User: The target is dTDP-4-dehydrorhamnose 3,5-epimerase.

Target sequence: MLKGIKIKPLKRHFDERGSFTEIMRIDWKDILDEDGFVQANLSISYPGIIRAWHRHLRGQTDYFICLNGAIKICAYDDETKELDEIISTGEEPKIVKIPGHYWHGFKAIGDKPAWLLYFVNRLYDYQNPDEERRPWNDETIIPKLINGKKDDSRVNKPWNWLAPPHK

Starting binder: GVEELREHKERLEKLAEGIKTEEEVEKIFMEVQEIYEEAEEEGMSPEAQKVMLGISFIAMAALRRVEAAQ

In silico complex, binder last:
């Protein structure tokens, strides 16, 4: 897994009324950097929709939590050509920490809208957003390593968000 | 607008009926992505959002059908 990406499983507590889950606490030092978080956003995506690629070079780190449905998160190191895929679902909630300097995005992969709650450690600057973009179908994103493996059949090919589930 | 999205939905419903291969599924999802990006740029009314969701469901149903046939 790319350096600095971290995953924290969240605990759901069920009873006869439903469930309760702590989503984020400022004192979770096992996942949060020293500067914590300052903003939360909710992104709801229709099934199959891709929101990629984004990068933050001025200190923003993202903390992704899928609340409902499912997403495939991809993070790509443009220096090493390494790509990680992370599946996140509302059925098994977790925080995925994504250091901002990786190119990243996600695809809604369930048959219902995906609810992505994400926290960031920098306020959105409406005048000068900390966001770089590449097209989701950028053919120059060609991983040399996928999920820590060089023998993945998708290695040395343009990344294809539209490909069927990989076995 | 809404009417343009309804036209896309009707066209994709017919196209999806004949889809049998993973390559054809990829093409439908590419169309859905392009339709979505254009609609998002223009801004979607609540009714347009419902139609856009229906367009996404058409593509997902085609994927599930092709997966089930394998």
């Amino acid at each position: 897994m790319l350096k600095g990406i971290k995953i924290k499983p969240l605990k759901r507590h069920f009873d006869e009324r439903g469930s309760f889950t702590e989503i984020m606490r400022i004192d979770w030092k096992d996942i949060l950097d020293e500067d914590g978080f300052v903003q939360a956003n909710l992104s709801i995506s229709y099934p199959g929709i891709i929101r990629a690629w984004h990068r933050h070079l001025r200190g923003q780190t993202d903390y992704f939590i899928c609340l409902n449905g499912a997403i495939k998160i991809c993070a790509y190191d443009d220096e090493t050509k390494e790509l990680d895929e992370i599946i996140s679902t509302g059925e098994e909630p977790k925080i995925v920490k994504i250091p901002g300097h990786y190119w990243h995005g996600f695809k809604a992969i369930g048959d219902k809208p995906a609810w992505l709650l994400y926290f960031v450690n920098r306020l959105y600057d409406y005048q000068n957003p900390d966001e770089e973009r590449r097209p989701w179908n950028d053919e120059t994103i060609i991983p040399k390593l996928i999920n820590g493996k060089k023998d993945d059949s998708r290695v040395n090919k343009p990344w294809n968000w539209l490909a069927p589930p990989h076995k | 607008g809404v009417e343009e999205l309804r036209e896309h939905k009707e066209r994709l419903e017919k196209l999806a009926e004949g889809i049998k291969t993973e390559e054809e599924v990829e093409k439908i999802f590419m169309e859905v992505q392009e339709i979505y990006e254009e609609a998002e740029e223009e801004g979607m009314s609540p009714e347009a959002q419902k139609v856009m969701l229906g367009i996404s469901f058409i593509a997902m149903a085609a994927l599930r059908r092709v997966e089930a046939a394998q």

All structures and effects on binding here are computed from a model of the interface, not measured.

On the binder's third helix, S56 hydrogen-bonds to the backbone of target P47, and M60 rests against target P47 and G110. Would S56→W with M60→N help or hurt?

Advisor: Hurt, badly, in the prediction: no reliable complex emerges. Tryptophan may be too bulky for serine's place, though either mutation could be responsible. The starting binder remains the incumbent, the best design so far.

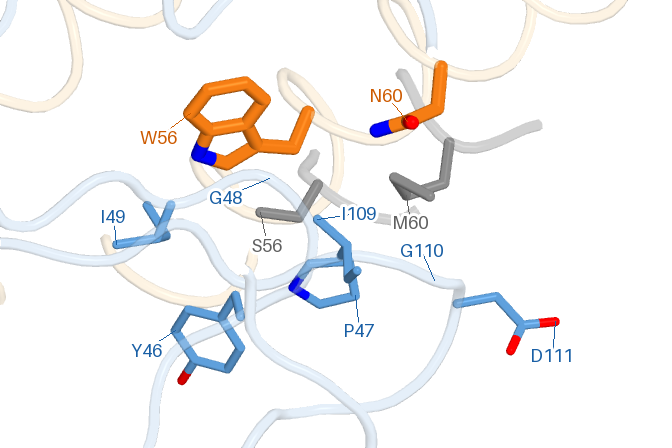
S56→W and M60→N near target P47 and G110, with old side chains gray, new ones orange and target residues blue. The close-ups each come from a single predicted structure, whose polar contacts are dashed; the text follows the consensus of the predictions, so the two can differ.

User: On the second helix, Q33 contacts target W136 and hydrogen-bonds to target I50's backbone. Determine whether binding rises after Q33→V with S56→M, which replaces the serine beside target P47.

Advisor: No, predicted binding falls sharply, with no dependable pose. Neither replacement can donate a side-chain hydrogen bond to the target's backbone, which may be the reason.

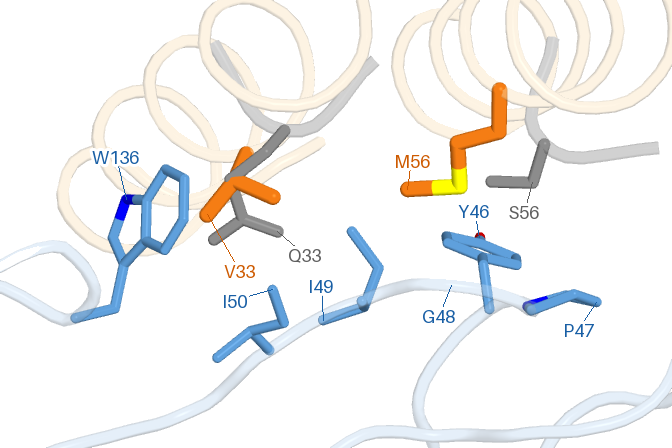
Q33→V and S56→M near target I50, W136 and P47.

User: Binder E40 forms a salt bridge with target R51. Say we engineer in E40→Q. Gain, loss, or no real change?

Advisor: A predicted loss. Glutamine only grazes R51, suggesting that the negative charge holds this pair together.

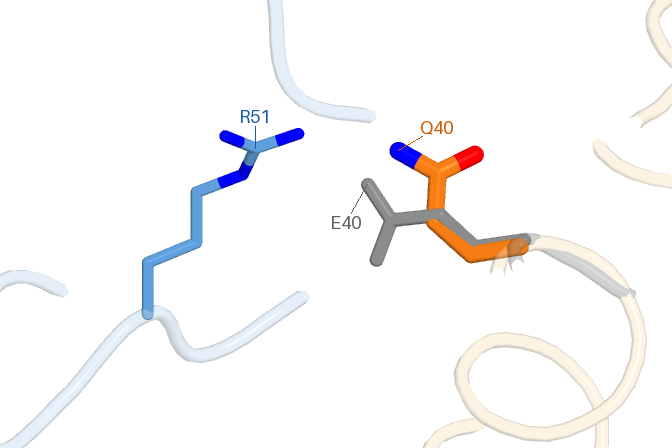
E40→Q beside target R51.

User: M60 lies against target P47 and G110, while binder E67 just brushes target P165. Does binding survive M60→V with E67→L intact?

Advisor: Yes, and it is predicted to improve. V60 meets target D111, L67 settles against P165, and binder E26 gains contact with target P164. Leucine plausibly suits a nonpolar proline ring better than glutamate does, though the credit cannot be divided. Both mutations enter the incumbent.

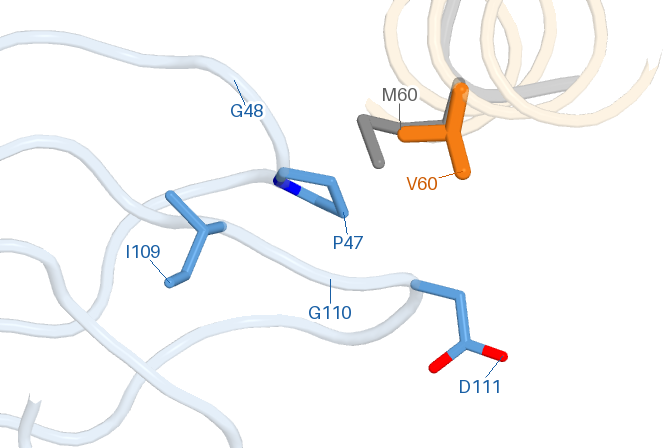
M60→V near target P47, G110 and D111.

User: Binder Y36 touches target Y46, I49 and R51, hydrogen-bonding to the arginine. Can you tell me whether Y36→F damages the interface?

Advisor: Yes, predicted binding suffers greatly. The ring keeps its neighbors but loses the hydrogen bond. The binder shifts, and its E26 trades a hydrogen bond with target N160 for one with N137. The hydroxyl seems to help fix the binder's position.

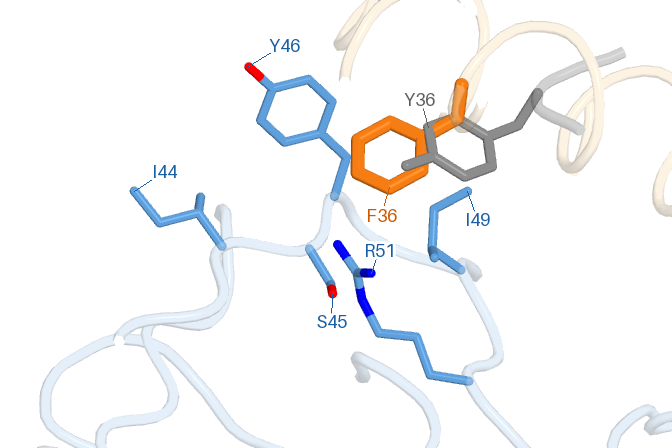
Y36→F among target Y46, I49 and R51.

User: Binder F29 sits against target G48, and binder F57 against target P47. Would F29→Y with F57→L help or hurt?

Advisor: Hurt, and the predicted drop is large. Y29 also reaches target W136 and L162, and L57 keeps P47, but binder E22 loses target P164 and E26 loses target N160 and A163. The added hydroxyl may disturb the second helix's seating, though this pair cannot establish that.

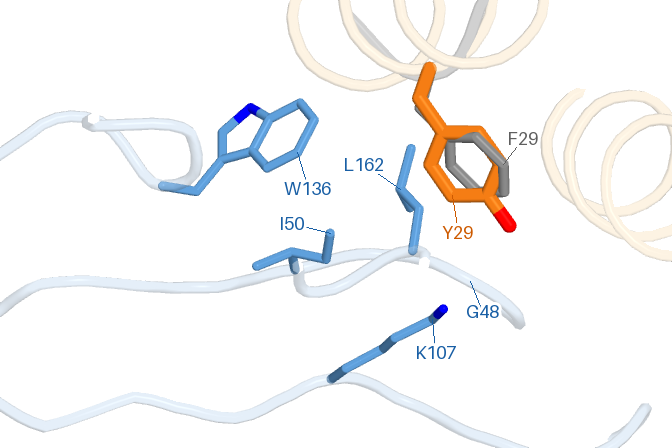
F29→Y near target G48, W136 and L162, with the old binder overlaid on the new pose.

User: Binder I28 has no consistent contact with the target. Determine whether binding rises after I28→L.

Advisor: No, it falls steeply in the model. Leucine makes no consistent contact either, so the contacts leave this unexplained.

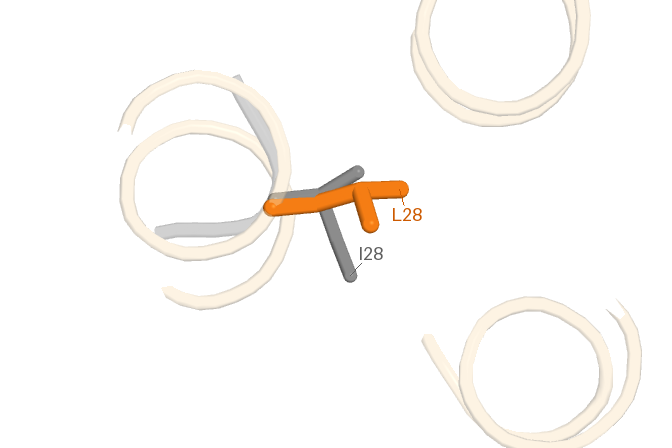
I28→L, with no target residue close enough to draw.

User: L53, on the binder's third helix, leans on target Y46. Say we introduce L53→Y. Gain, loss, or no real change?

Advisor: No real change is predicted. The larger ring also reaches target P47 and P113, but the added contact brings no clear benefit. The incumbent keeps leucine.

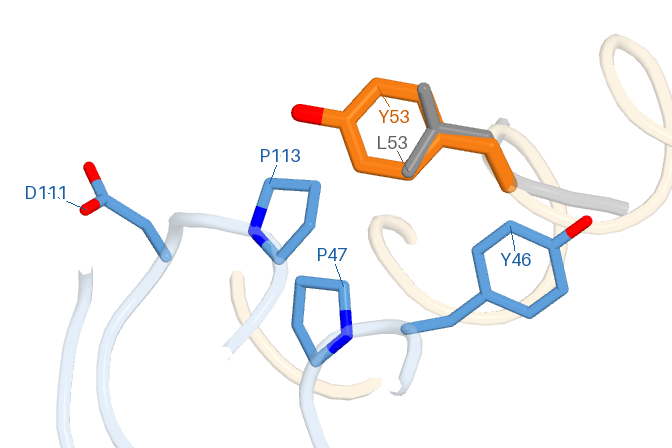
L53→Y among target Y46, P47 and P113.

User: Binder M30 contacts target L162, and F57 contacts target P47. Does binding survive M30→T with F57→L intact?

Advisor: No, it is predicted to weaken greatly. L57 adds target D111, while T30 hardly reaches L162. Threonine may be too short and polar to cover that leucine, though two residues change here.

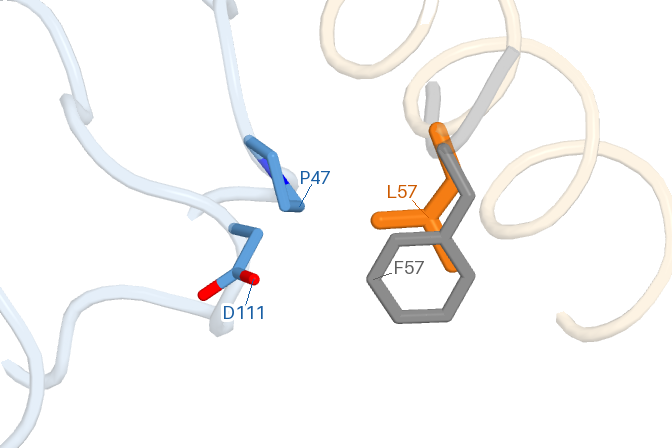
F57→L beside target P47 and D111.

User: Binder R64 lies against target D111 and forms a salt bridge with it. Does R64→Y damage the interface?

Advisor: Yes, severely, according to the prediction, which finds no convincing pose. Tyrosine cannot replace arginine's charge pairing with the aspartate, a likely cause.

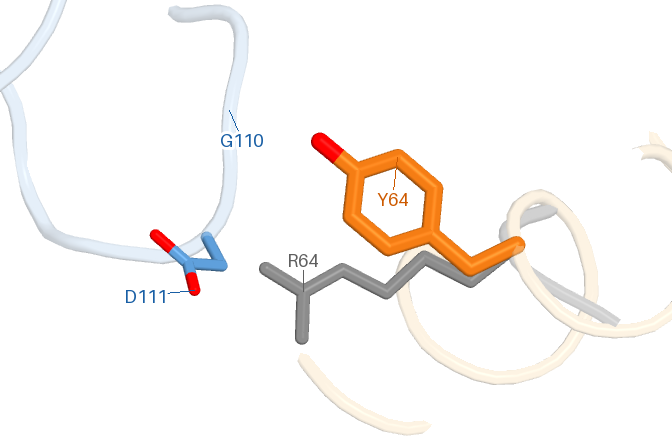
R64→Y near target G110 and D111, overlaid on the earlier design's pose.

User: Would M30→T with R64→K, replacing the partners of target L162 and D111, help or hurt?

Advisor: Hurt: the modelled loss is large, and the binder has no reliable placement. Lysine keeps the charge but lacks arginine's reach and forked tip. Since threonine could account for the loss, lysine's own effect remains unknown.

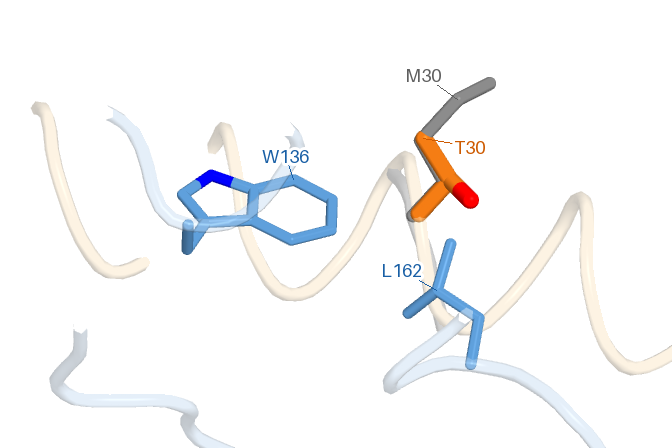
M30→T near target W136 and L162, overlaid on the earlier design's pose.

User: Binder E37 hydrogen-bonds to target W136. Determine whether binding rises after E37→R.

Advisor: No, predicted binding drops heavily, leaving no trustworthy pose. Tryptophan's ring NH needs an acceptor, which glutamate supplies and arginine's side chain cannot. That probably contributes.

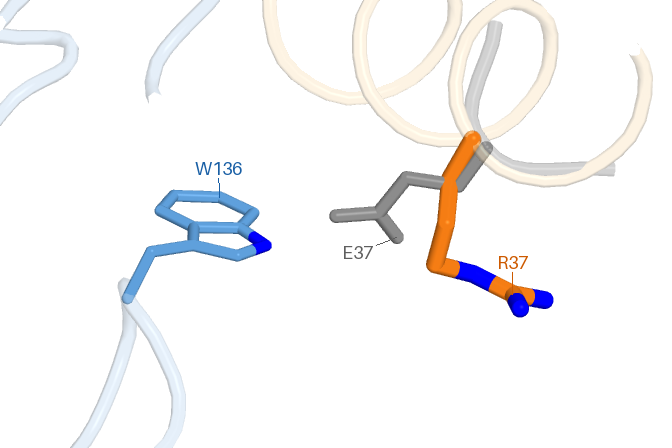
E37→R beside target W136, overlaid on the earlier design's pose.

User: Say we make Q33→M, replacing the glutamine that touches target I50 and W136 and bonds to I50's backbone. Gain, loss, or no real change?

Advisor: A large predicted loss. Methionine keeps both neighbors and adds target I49, but the hydrogen bond disappears. Extra nonpolar contact apparently cannot replace it, consistent with the earlier design containing Q33→V.

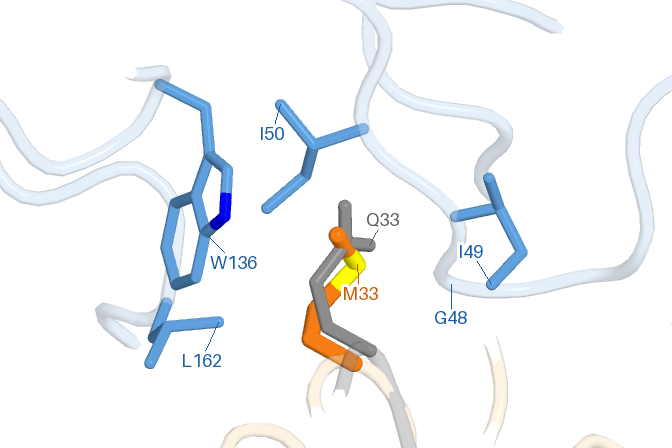
Q33→M among target I49, I50 and W136.

User: F29's ring covers target G48. Does binding survive F29→M intact?

Advisor: No, it weakens in the model. Methionine leaves G48 and only skims target L162, while binder E26 loses target A163 and P164. Glycine exposes the backbone, which a flat, nonpolar ring probably covers best.

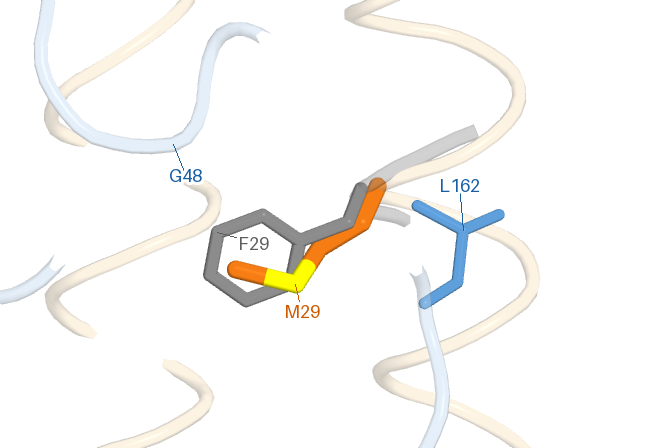
F29→M near target G48 and L162.

User: Does F57→L alone, at the binder's contact with target P47, damage the interface?

Advisor: No, it likely benefits binding, by the prediction. L57 touches P47 and target D111, and binder L53 now reaches P47, so the smaller residue may let the third helix settle better. This points to F29→Y and M30→T as the liabilities in its earlier pairings. F57→L joins the incumbent.

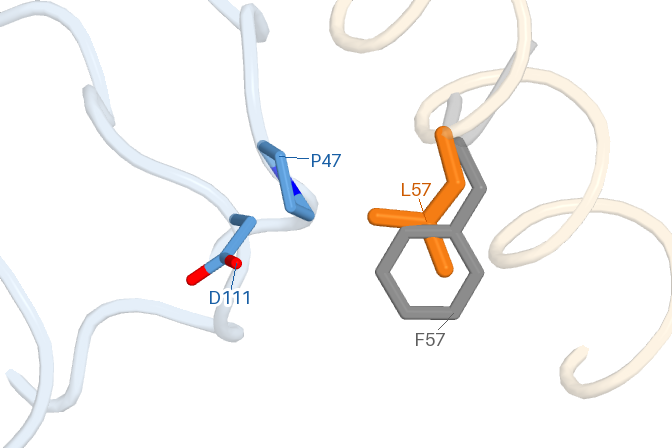
F57→L beside target P47 and D111.

User: Binder V32 lightly touches target I49, and S56 still bonds to target P47's backbone. Would V32→I with S56→Y help or hurt?

Advisor: Hurt, greatly, with no credible complex predicted. Tryptophan, methionine and tyrosine at 56 all accompany this result, suggesting room for only a small residue, although each comes with a second mutation.

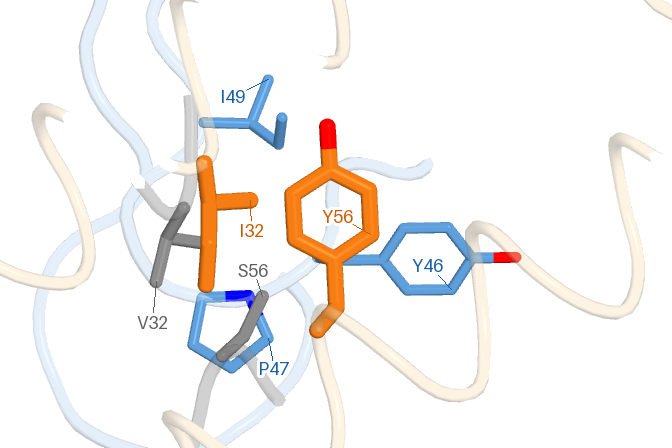
V32→I and S56→Y near target Y46, P47 and I49.

User: In this incumbent, L53 touches target Y46, P47 and P113. Determine whether binding rises after L53→Y.

Advisor: Yes, predicted binding rises. Tyrosine keeps all three and hydrogen-bonds to target D111's backbone, although binder L57 loses P47 and V60 loses D111. The same mutation is neutral alongside F57, so leucine at 57 may make room for this bond. The incumbent takes Y53.

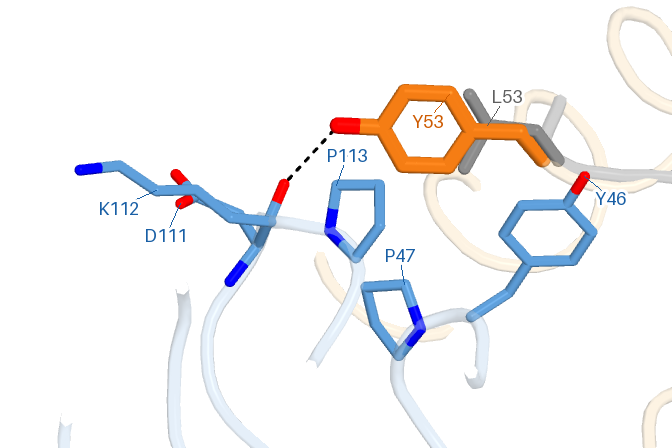
L53→Y among target Y46, P47, D111 and P113.

User: Say we put in Y36→E, replacing the ring that contacts target Y46 and I49 and hydrogen-bonds to R51. Gain, loss, or no real change?

Advisor: A large loss in the model. Glutamate keeps Y46 and I49 and forms a salt bridge with R51, yet binder E22 and E26 lose their contacts with target P164, N160 and A163, as with phenylalanine. The position seems to need both ring and hydroxyl.

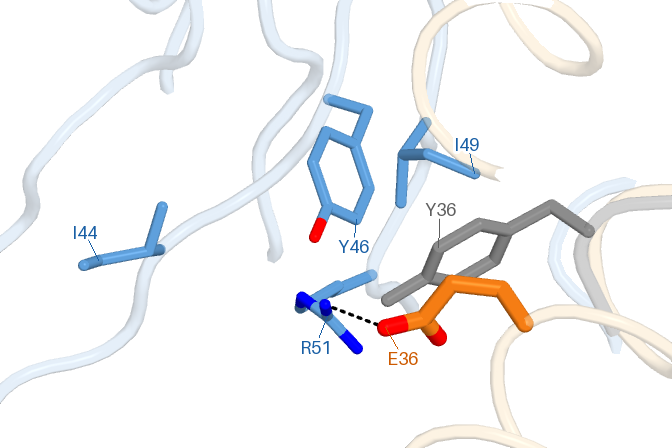
Y36→E among target Y46, I49 and R51.

User: E40 pairs with target R51, and binder Q49 grazes target Y46. Does binding survive E40→M with Q49→N intact?

Advisor: No, it is expected to weaken. N49 gains hydrogen bonds to Y46, but M40 makes no lasting target contact. Given E40→Q, the missing salt bridge is the likelier cause.

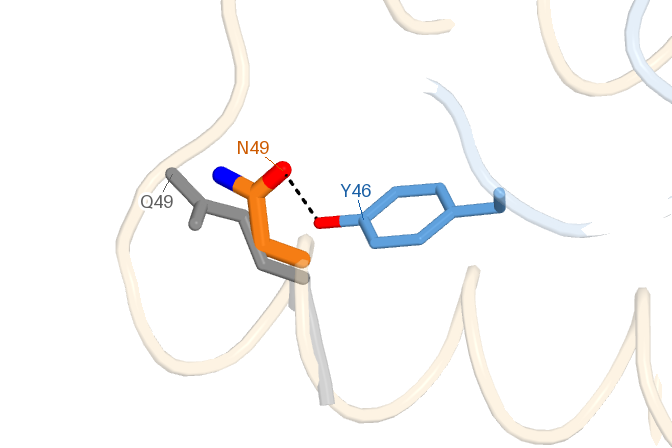
Q49→N beside target Y46.

User: Which design is best overall, and what does this target want?

Advisor: The incumbent with L53→Y, F57→L, M60→V and E67→L, whose predicted binding is far better than the starting binder's.

Its sequence: GVEELREHKERLEKLAEGIKTEEEVEKIFMEVQEIYEEAEEEGMSPEAQKVMYGISLIAVAALRRVLAAQ

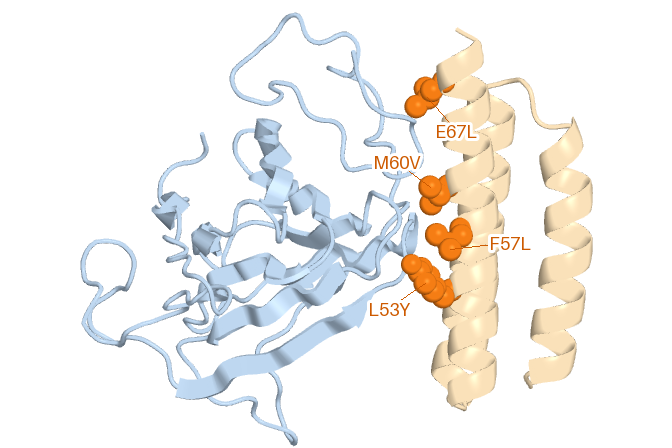
The final complex, with the target pale blue, the binder pale orange and changed side chains as orange spheres.

The predictions favor preserving the binder's second helix. Its polar anchors are Q33's amide at target I50's backbone, Y36's hydroxyl and E40's charge at target R51, and E37's acceptor at target W136. Alongside them, F29's nonpolar ring covers target G48, and M30's long chain reaches target L162. Losing E26's bond to target N160 repeatedly accompanies poorer designs.

On the third helix, they favor a small hydrogen-bond donor at 56 for target P47 and arginine at 64 for target D111. The gains come from tyrosine at 53 supported by leucine at 57, and from valine at 60 together with leucine at 67, which meets target P165.

They disfavor bulk at 56, removing or reversing the salt-bridging and hydrogen-bonding charges, and trading hydrogen bonds for nonpolar contact. Even conservative swaps such as Y36→F and I28→L can carry a large predicted cost.